Swaps in a nanobody against a PemK/MazF family toxin

The target is a type II toxin-antitoxin system PemK/MazF family toxin from Runella.

Target sequence: MKVNQRDVVFVHFHLPNGQFKPHPAVVISTNDLYEAEGIYYAVMLSTKQHNPDFMVTLVPNDFNYPTDTTSYAKCQLIIQLNDYDIIKRFGSIKAESLKLIIDKINEVVFGQG

Starting nanobody, numbered sequentially along the chain: QVQLQESGGGLVQAGGSLRLSCTTSGLKYPIIVSSWFRQAPGEEREFVGAIIWENGHTDYADSVKGRFTISRDNAKNTFYLQMNSLKTEDTAVYYCAAWAPAGPNSLEAELYWGQGTQVTVSS

This is the structural model for those sequences.
């Protein structure tokens, strides 16, 4: 399934016991990357807040589709995906919400060294 | 209220084939991922394989790869395990499982289990 930057998706995620679980994620990578390489980068979403220093909160108003769920983008958990890994598309997040996620990744993943 | 029911288990000779079915009922939302597990006496339940319903992508444990095939029928809410070239070590209770959404746009999925069906492979 082909998707775009800011799309909210279910992806398959392997558990330690070999089972895989549908897990929510948001695509952060550019559409140009997909056209060139056939890959996406995404951050995993959670309905639970475990470590707020690494998370961006997404409230219902951050989404371009109806939802009543608050979720948390785990900016420390970036995954590489292809079309095969994506099992469902819900809709997208707003551009300003993506900016917050990218800024958090820069802060907590890359930093100043 | 959600029920998964395996069928097709039984006794088969080594080298033989068997097809298991899992029929689902009471789901409010379509299955996202369905899977098969097995448990031999005195052992832990082990993953056999899974299928993604949207695109048909499958994944298998190394011990069954090339011998077992998972498929699904979207119209019947049913999925299958075709077991070929059976070995005595495939003897186990086989369980089906399915992930389905908790709500229409929910970021959470619920896992449902079947009751199990016995497969016995004799030499």
């Amino acid at each position: 399934m082909k998707v775009n930057q800011r799309d909210v998706v279910f992806v398959h995620f392997h558990l330690p016991n070999g089972q895989f679980k549908p897990h929510p994620a948001v695509v952060i990578s550019t559409n140009d990357l997909y056209e060139a390489e056939g890959i996406y980068y995404a951050v995993m979403l959670s309905t639970k807040q475990h470590n707020p220093d690494f998370m961006v909160t997404l409230v219902p108003n951050d989404f371009n589709y109806p939802t009543d769920t608050t979720s948390y983008a785990k900016c420390q958990l970036i995954i590489q995906l292809n079309d095969y890994d994506i099992i469902k598309r819900f809709g997208s997040i707003k551009a300003e919400s993506l900016k917050l996620i990218i800024d958090k990744i820069n802060e907590v993943v890359f930093g100043q060294g | 209220q959600v029920q998964l029911q395996e069928s097709g288990g039984g006794l088969v000779q080594a080298g033989g084939s068997l097809r298991l079915s899992c029929t689902t009922s009471g789901l409010k939302y379509p299955i996202i991922v369905s899977s098969w597990f097995r448990q031999a006496p005195g052992e832990e339940r082990e993953f056999v394989g899974a299928i993604i319903w949207e695109n048909g992508h499958t994944d298998y444990a190394d011990s069954v790869k090339g011998r077992f095939t998972i498929s699904r029928d979207n119209a019947k809410n049913t999925f299958y395990l075709q077991m070929n070239s059976l070995k005595t070590e495939d003897t186990a209770v086989y369980y089906c499982a399915a992930w389905a959404p908790a709500g229409p746009n929910s970021l959470e999925a619920e896992l449902y289990w079947g009751q199990g069906t016995q497969v016995t492979v004799s030499s």

All structures and outcomes here are computed predictions, and none rests on a binding measurement.

The first candidate makes the CDR3 swaps N105Y, S106N and L107R, and scores below the starting design, which serves as the template. In the template, binder N105 lies against target Y65 and hydrogen-bonds to the backbone of target P66, while binder L107 rests on target P24 and F90. The candidate has no reliable predicted pose, so the fate of these contacts is unknown.

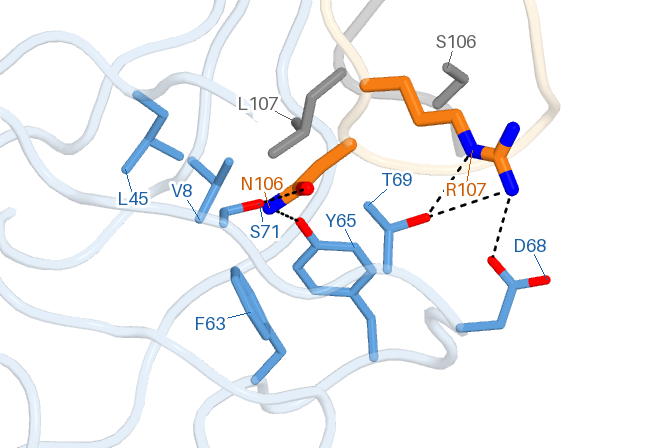
Binder swaps L107R and S106N near target F63, Y65, T69 and S71, with old side chains in gray, new ones in orange and target residues in blue. Only one of the repeated predictions is pictured each time, with dashes for its possible hydrogen bonds; only those that persist from model to model count as bonds in the text.

Combining N105Y and L107R with I52M in CDR2 gives a candidate that scores far below the template. Besides the same CDR3 positions, it alters an isoleucine that meets target H12 and I87. Its placement is too uncertain to show which swap is costly.

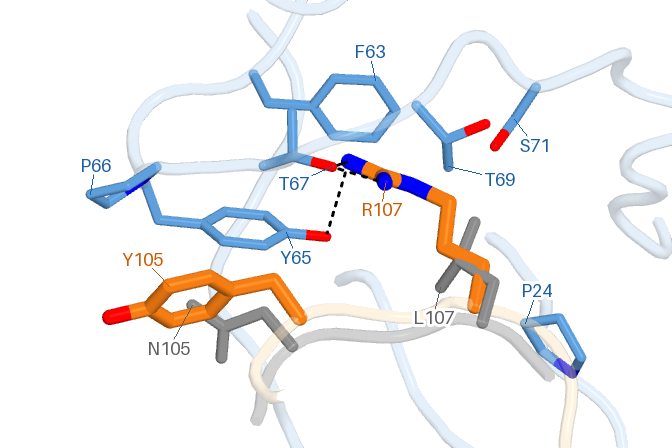
Binder swaps L107R and N105Y with target P24, Y65, P66, T67 and T69.

With V33Y, N55L and N105M, the candidate scores below the template. Binder V33 in CDR1 sits against target P22, and binder N55 only grazes target Y84 and I86. Tyrosine needs much more room than valine, and methionine lacks asparagine's hydrogen-bonding amide, but without a dependable pose these remain possible causes only.

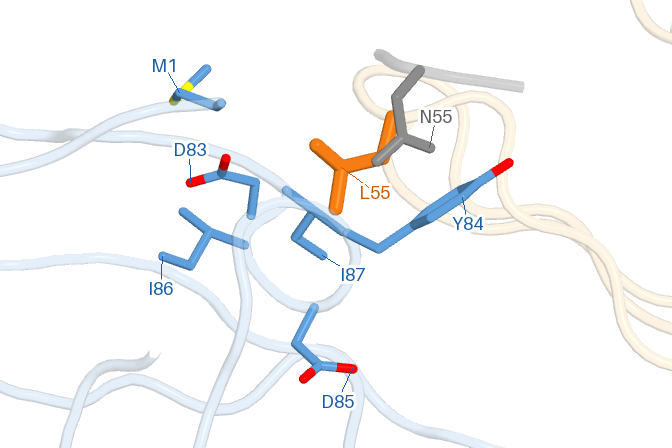
Binder swap N55L, laid onto the template's pose, near target Y84, I86 and I87.

I32H, I52L and H57R together also score below the template. Binder I32 contacts target F10, P22 and I87, a nonpolar patch that may suit histidine poorly. Binder I52 shares target I87 with it, and binder H57 leans on target Y84. No trustworthy complex emerges to test that idea.

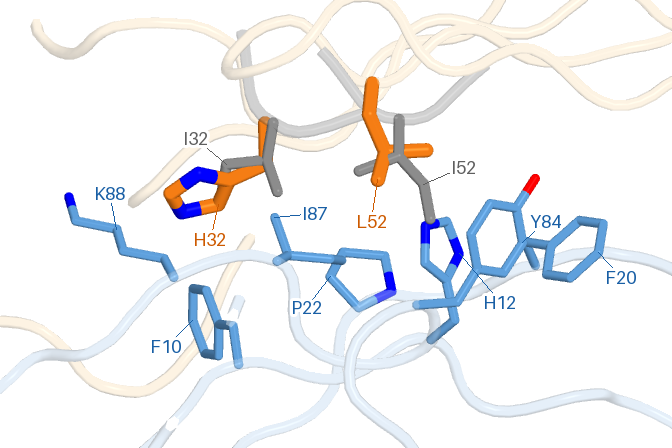
Binder swaps I32H and I52L among target F10, H12, P22, Y84 and I87.

The next candidate carries P101L, N105Y and L107R, and scores far above the template. Binder P101 has no lasting contact, whereas leucine reaches the aromatic rings of target F10 and F90. Binder Y105 lies along target P66, T67 and D68, with a backbone hydrogen bond to target T69. Binder R107 keeps leucine's contacts with target P24 and F90, adds F63, and hydrogen-bonds to target Y65, T67, T69 and S71. Arginine suits such a site because its hydrocarbon stem can lie against rings while its tip donates hydrogen bonds to the loop's oxygens. Elsewhere, binder I32 gains target K88 and binder I52 loses target H12.

N105Y and L107R fare poorly alongside S106N or I52M, so they may need L101, or those other partners may have held them back. All three swaps carry forward as the new template.

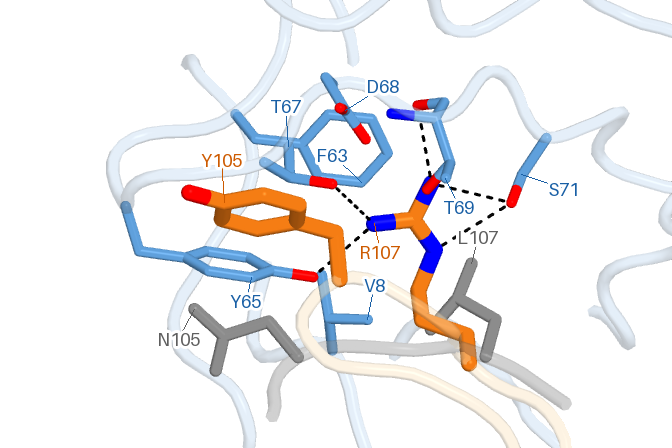
Binder swaps L107R and N105Y with target F63, Y65, T67, D68, T69 and S71.

D59P, S106N and E108R yield a candidate that scores far below this template. Binder E108 touches and hydrogen-bonds to target T47, while the longer, oppositely charged arginine loses that bond and only skims target F10. Binder P59 finds no stable partner, and N106 just brushes target T69. Binder I32 also lets go of target I87 and K88, and Y105 of target D68. The lost T47 bond is a plausible contributor, though the disturbance is wider.

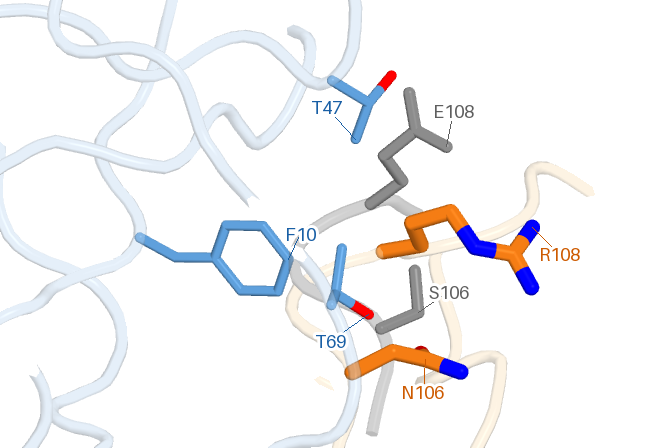
Binder swaps E108R and S106N with target F10, T47 and T69.

A candidate with I52M, A102L and S106N scores far below the template. Of the replaced binder residues, I52 contacts target I87, S106 is at the fringe of target F90, and A102 has no regular contact. These sparse contacts do not explain the drop, and the new pose is unresolved.

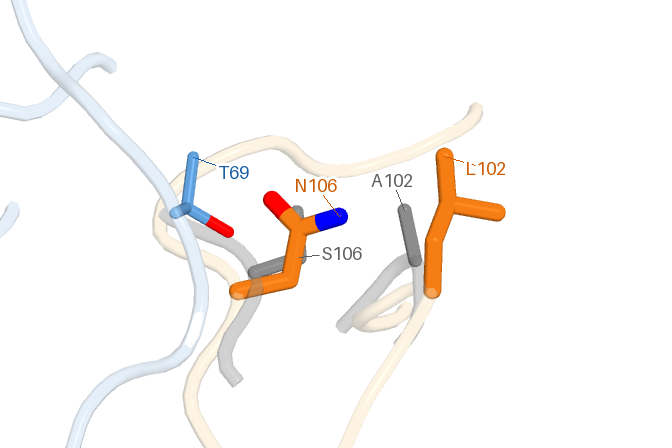
Binder swaps S106N and A102L, shown with target T69.

Swapping in I52L, S106D and E108D leaves the score far below the template's. Aspartate keeps the charge of binder E108 but is shorter, so it may not reach target T47. Binder D106 also puts a negative charge next to R107. The prediction settles on no clear pose, so neither effect is established.

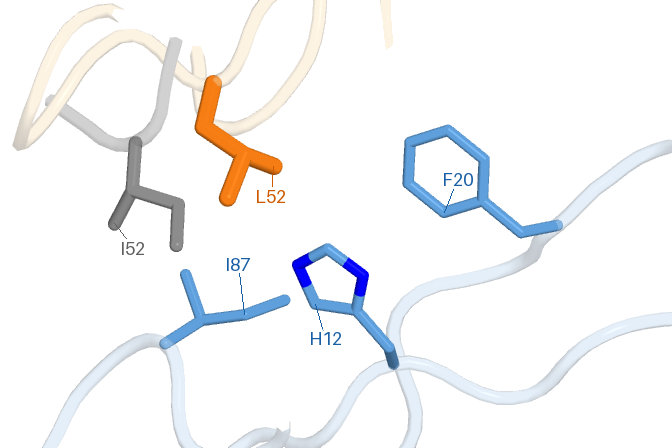
Binder swap I52L beside target H12, F20 and I87.

I32L, E108V and L111F make a candidate that scores below the template. Binder L32 keeps target F10 and meets P22, but gives up I87 and K88. Valine at binder 108 has no side-chain group to hydrogen-bond with target T47. Binder F111 makes firmer contact with target Q19 than leucine does, yet binder Y105 and R107 lose hydrogen bonds to target T69. The added nonpolar contact apparently fails to repay these losses.

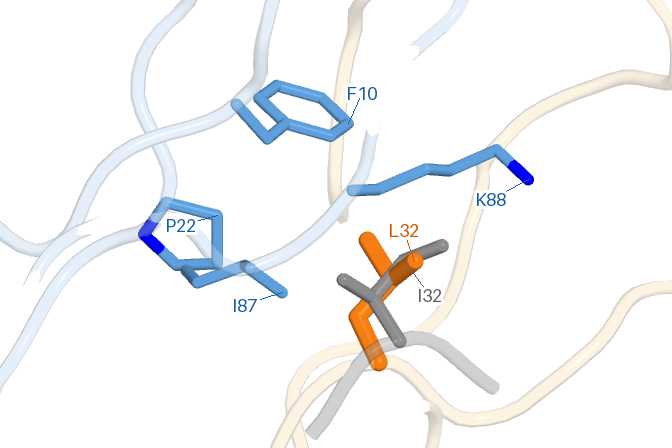
Binder swap I32L with target F10, P22, I87 and K88.

For V33L, E54Q and E108V, the score lies far below the template's. Binder V33, now against target F20, grows larger, and binder E54, against target M1, loses its charge. Valine again removes the group that bonds to target T47. With no credible pose, the blame cannot be divided.

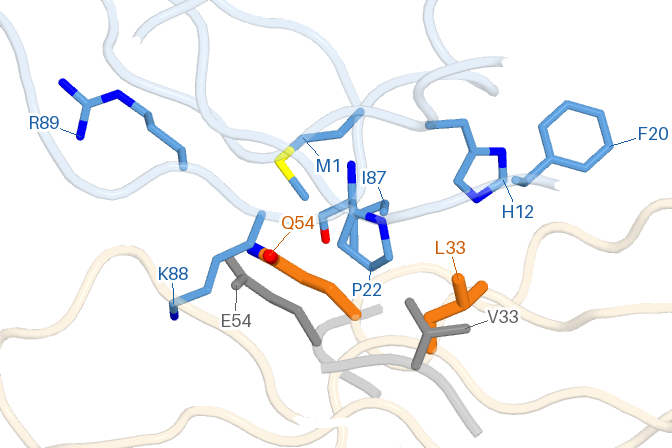
Binder swaps E54Q and V33L near target M1, F20, P22, K88 and R89.

The candidate bearing L101F, Y105T and R107Y scores far below the template. Phenylalanine needs more space by target F10 and F90, threonine offers less surface to target P66 through D68, and tyrosine cannot reproduce arginine's spread of hydrogen bonds. Any of these could matter, as the complex is not predicted with confidence.

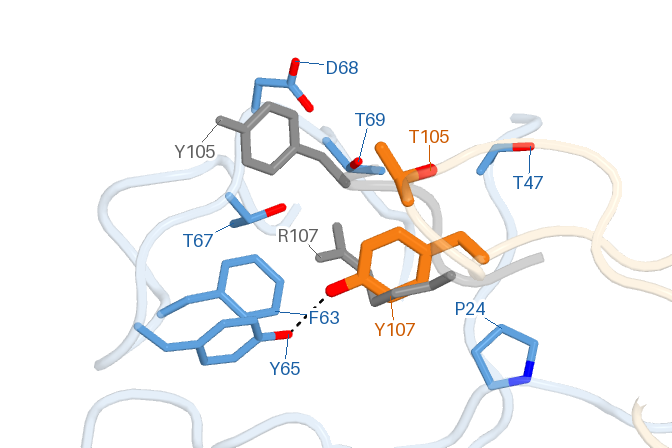
Binder swaps R107Y and Y105T with target P24, F63, Y65, T67, D68 and T69.

I32L, A50I and A109T likewise score far below the template. Binder A50 sits against target F20 and binder A109 against target P22. Contact through a lone methyl group suggests little room for branched replacements, and leucine reshapes binder 32 beside target F10. Crowding is only an inference, since the pose is uncertain.

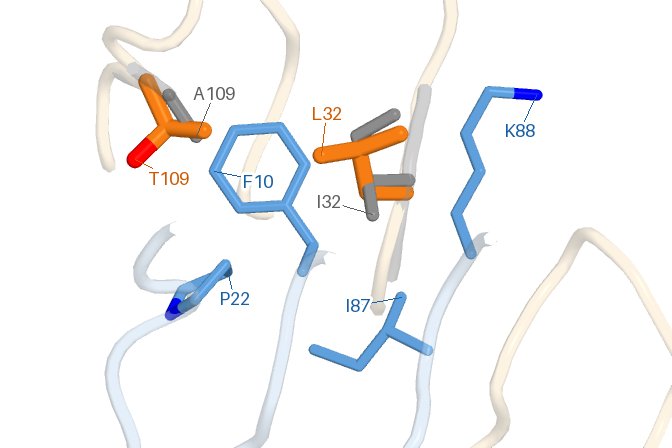
Binder swaps I32L and A109T with target F10, P22, I87 and K88.

When L101E, R107Q and A109V come together, the candidate scores far below the template. Binder E101 forms a salt bridge with target K88 but abandons target F10 and F90. The shorter Q107 of the binder still bonds to target Y65 and S71, while losing T67, T69, F63 and F90. Binder V109 moves from target P22 to F10 and K21, and binder Y105 loses its bond to target T69. A new salt bridge seems poor compensation for the aromatic contacts and loop bonds.

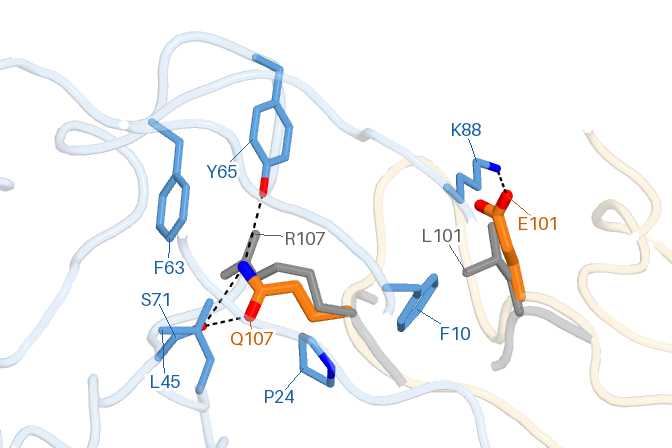
Binder swaps R107Q and L101E with target F10, P24, Y65, S71 and K88.

Next come I52M, D59P and P104E, which score above the template. Where binder I52 meets only target I87, the longer, flexible methionine spans target H12, F20 and I87. Binder D59 has no persistent contact in the template, while proline sets its nonpolar ring against target F20. Binder 104 stays clear of the target before and after. In CDR2, E54 and N55 gain hydrogen bonds to the backbone of target R89 and I86, respectively, which suggests a better seated loop. I52M and D59P both appear earlier in lower-scoring candidates, so the credit belongs to the combination. It becomes the template.

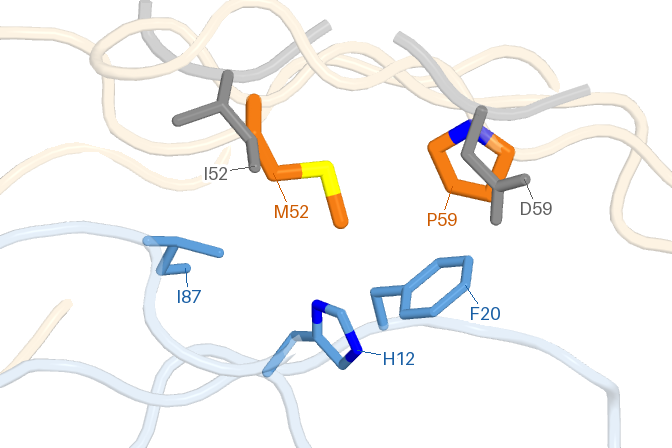
Binder swaps I52M and D59P with target H12, F20 and I87.

A candidate with I32Y, P59G and Y105R scores below the new template. Binder Y32 retains target F10, P22 and I87 but loses K88. Glycine at binder 59 has only a glancing contact with target F20, and binder R105 gives up tyrosine's hold on the target loop from P66 to T69. Binder M52 also slips off target I87. Removing the proline and tyrosine rings probably costs useful surface contact.

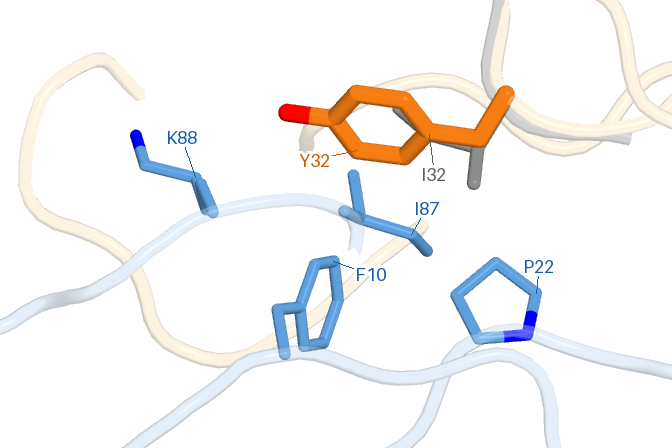
Binder swap I32Y, with the old binder laid onto the new pose, beside target F10, P22, I87 and K88.

P59D, Y105F and R107L put the score far below the template's. Binder D59 leaves target F20. Binder F105 stays on target P66 and T67, but loses D68 and the backbone hydrogen bonds. Binder L107 fits among target V8, P24, F63 and F90 without any of arginine's hydrogen bonds, and the CDR2 bonds to target I86 and R89 vanish too. Filling the pocket with a nonpolar side chain appears insufficient in this combination.

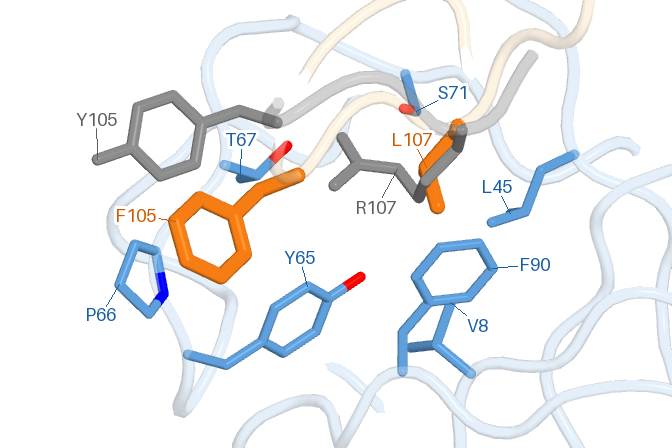
Binder swaps R107L and Y105F with target V8, Y65, P66, T67, S71 and F90.

With A50M, P59W and R107Y, the candidate scores far below the template. Binder 50 and 59 both gain bulk beside target F20, and binder 107 again loses the arginine that bonds to the target loop. Crowding and lost bonds are both plausible, but no firm pose is available to separate them.

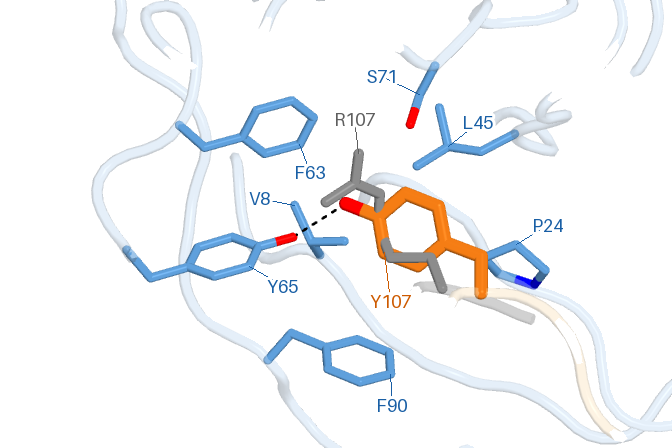
Binder swap R107Y with target P24, F63, Y65, S71 and F90.

The best design carries I52M, D59P, P101L, P104E, N105Y and L107R. It scores far above the start and has a confidently predicted interface.

Final sequence: QVQLQESGGGLVQAGGSLRLSCTTSGLKYPIIVSSWFRQAPGEEREFVGAIMWENGHTPYADSVKGRFTISRDNAKNTFYLQMNSLKTEDTAVYYCAAWALAGEYSREAELYWGQGTQVTVSS

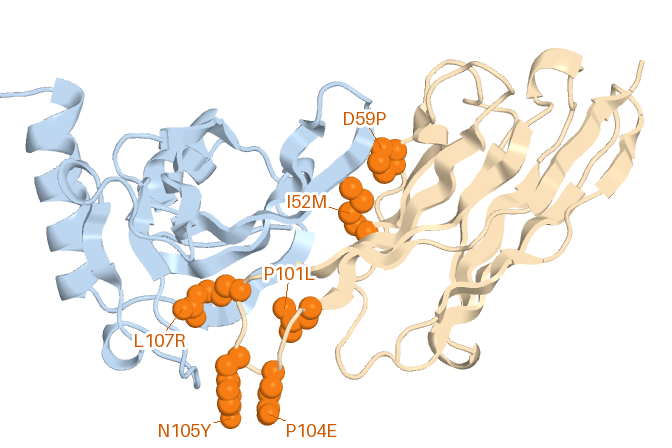
The whole final complex, with the target pale blue, the binder pale orange and the side chains that differ from the start as orange spheres.

For this target, the predictions favor a CDR3 that combines nonpolar contact with hydrogen bonding. Binder 107 is best served by arginine, with its stem against target P24, F63 and F90 and its tip bonded to target Y65, T67, T69 and S71. Tyrosine at binder 105 covers the same target loop, leucine at 101 meets target F10 and F90, and glutamate at 108 bonds to target T47. Binder W99, never varied, contacts target K21 and P22 and bonds to the F20 backbone.

Around target F20 and I87, the predictions favor moderately sized nonpolar residues on the binder: I32, A50, M52 and P59, supported by framework F47. Binder E54 adds a salt bridge to target K88 and, with N55, bonds to the target backbone.

The predictions disfavor candidates that replace binder R107, E108 or I32, enlarge A50 or A109, put a charge at 101, or change S106 to asparagine or aspartate. Every swap is tested in company, so these preferences apply to combinations, and any gain in affinity remains a prediction.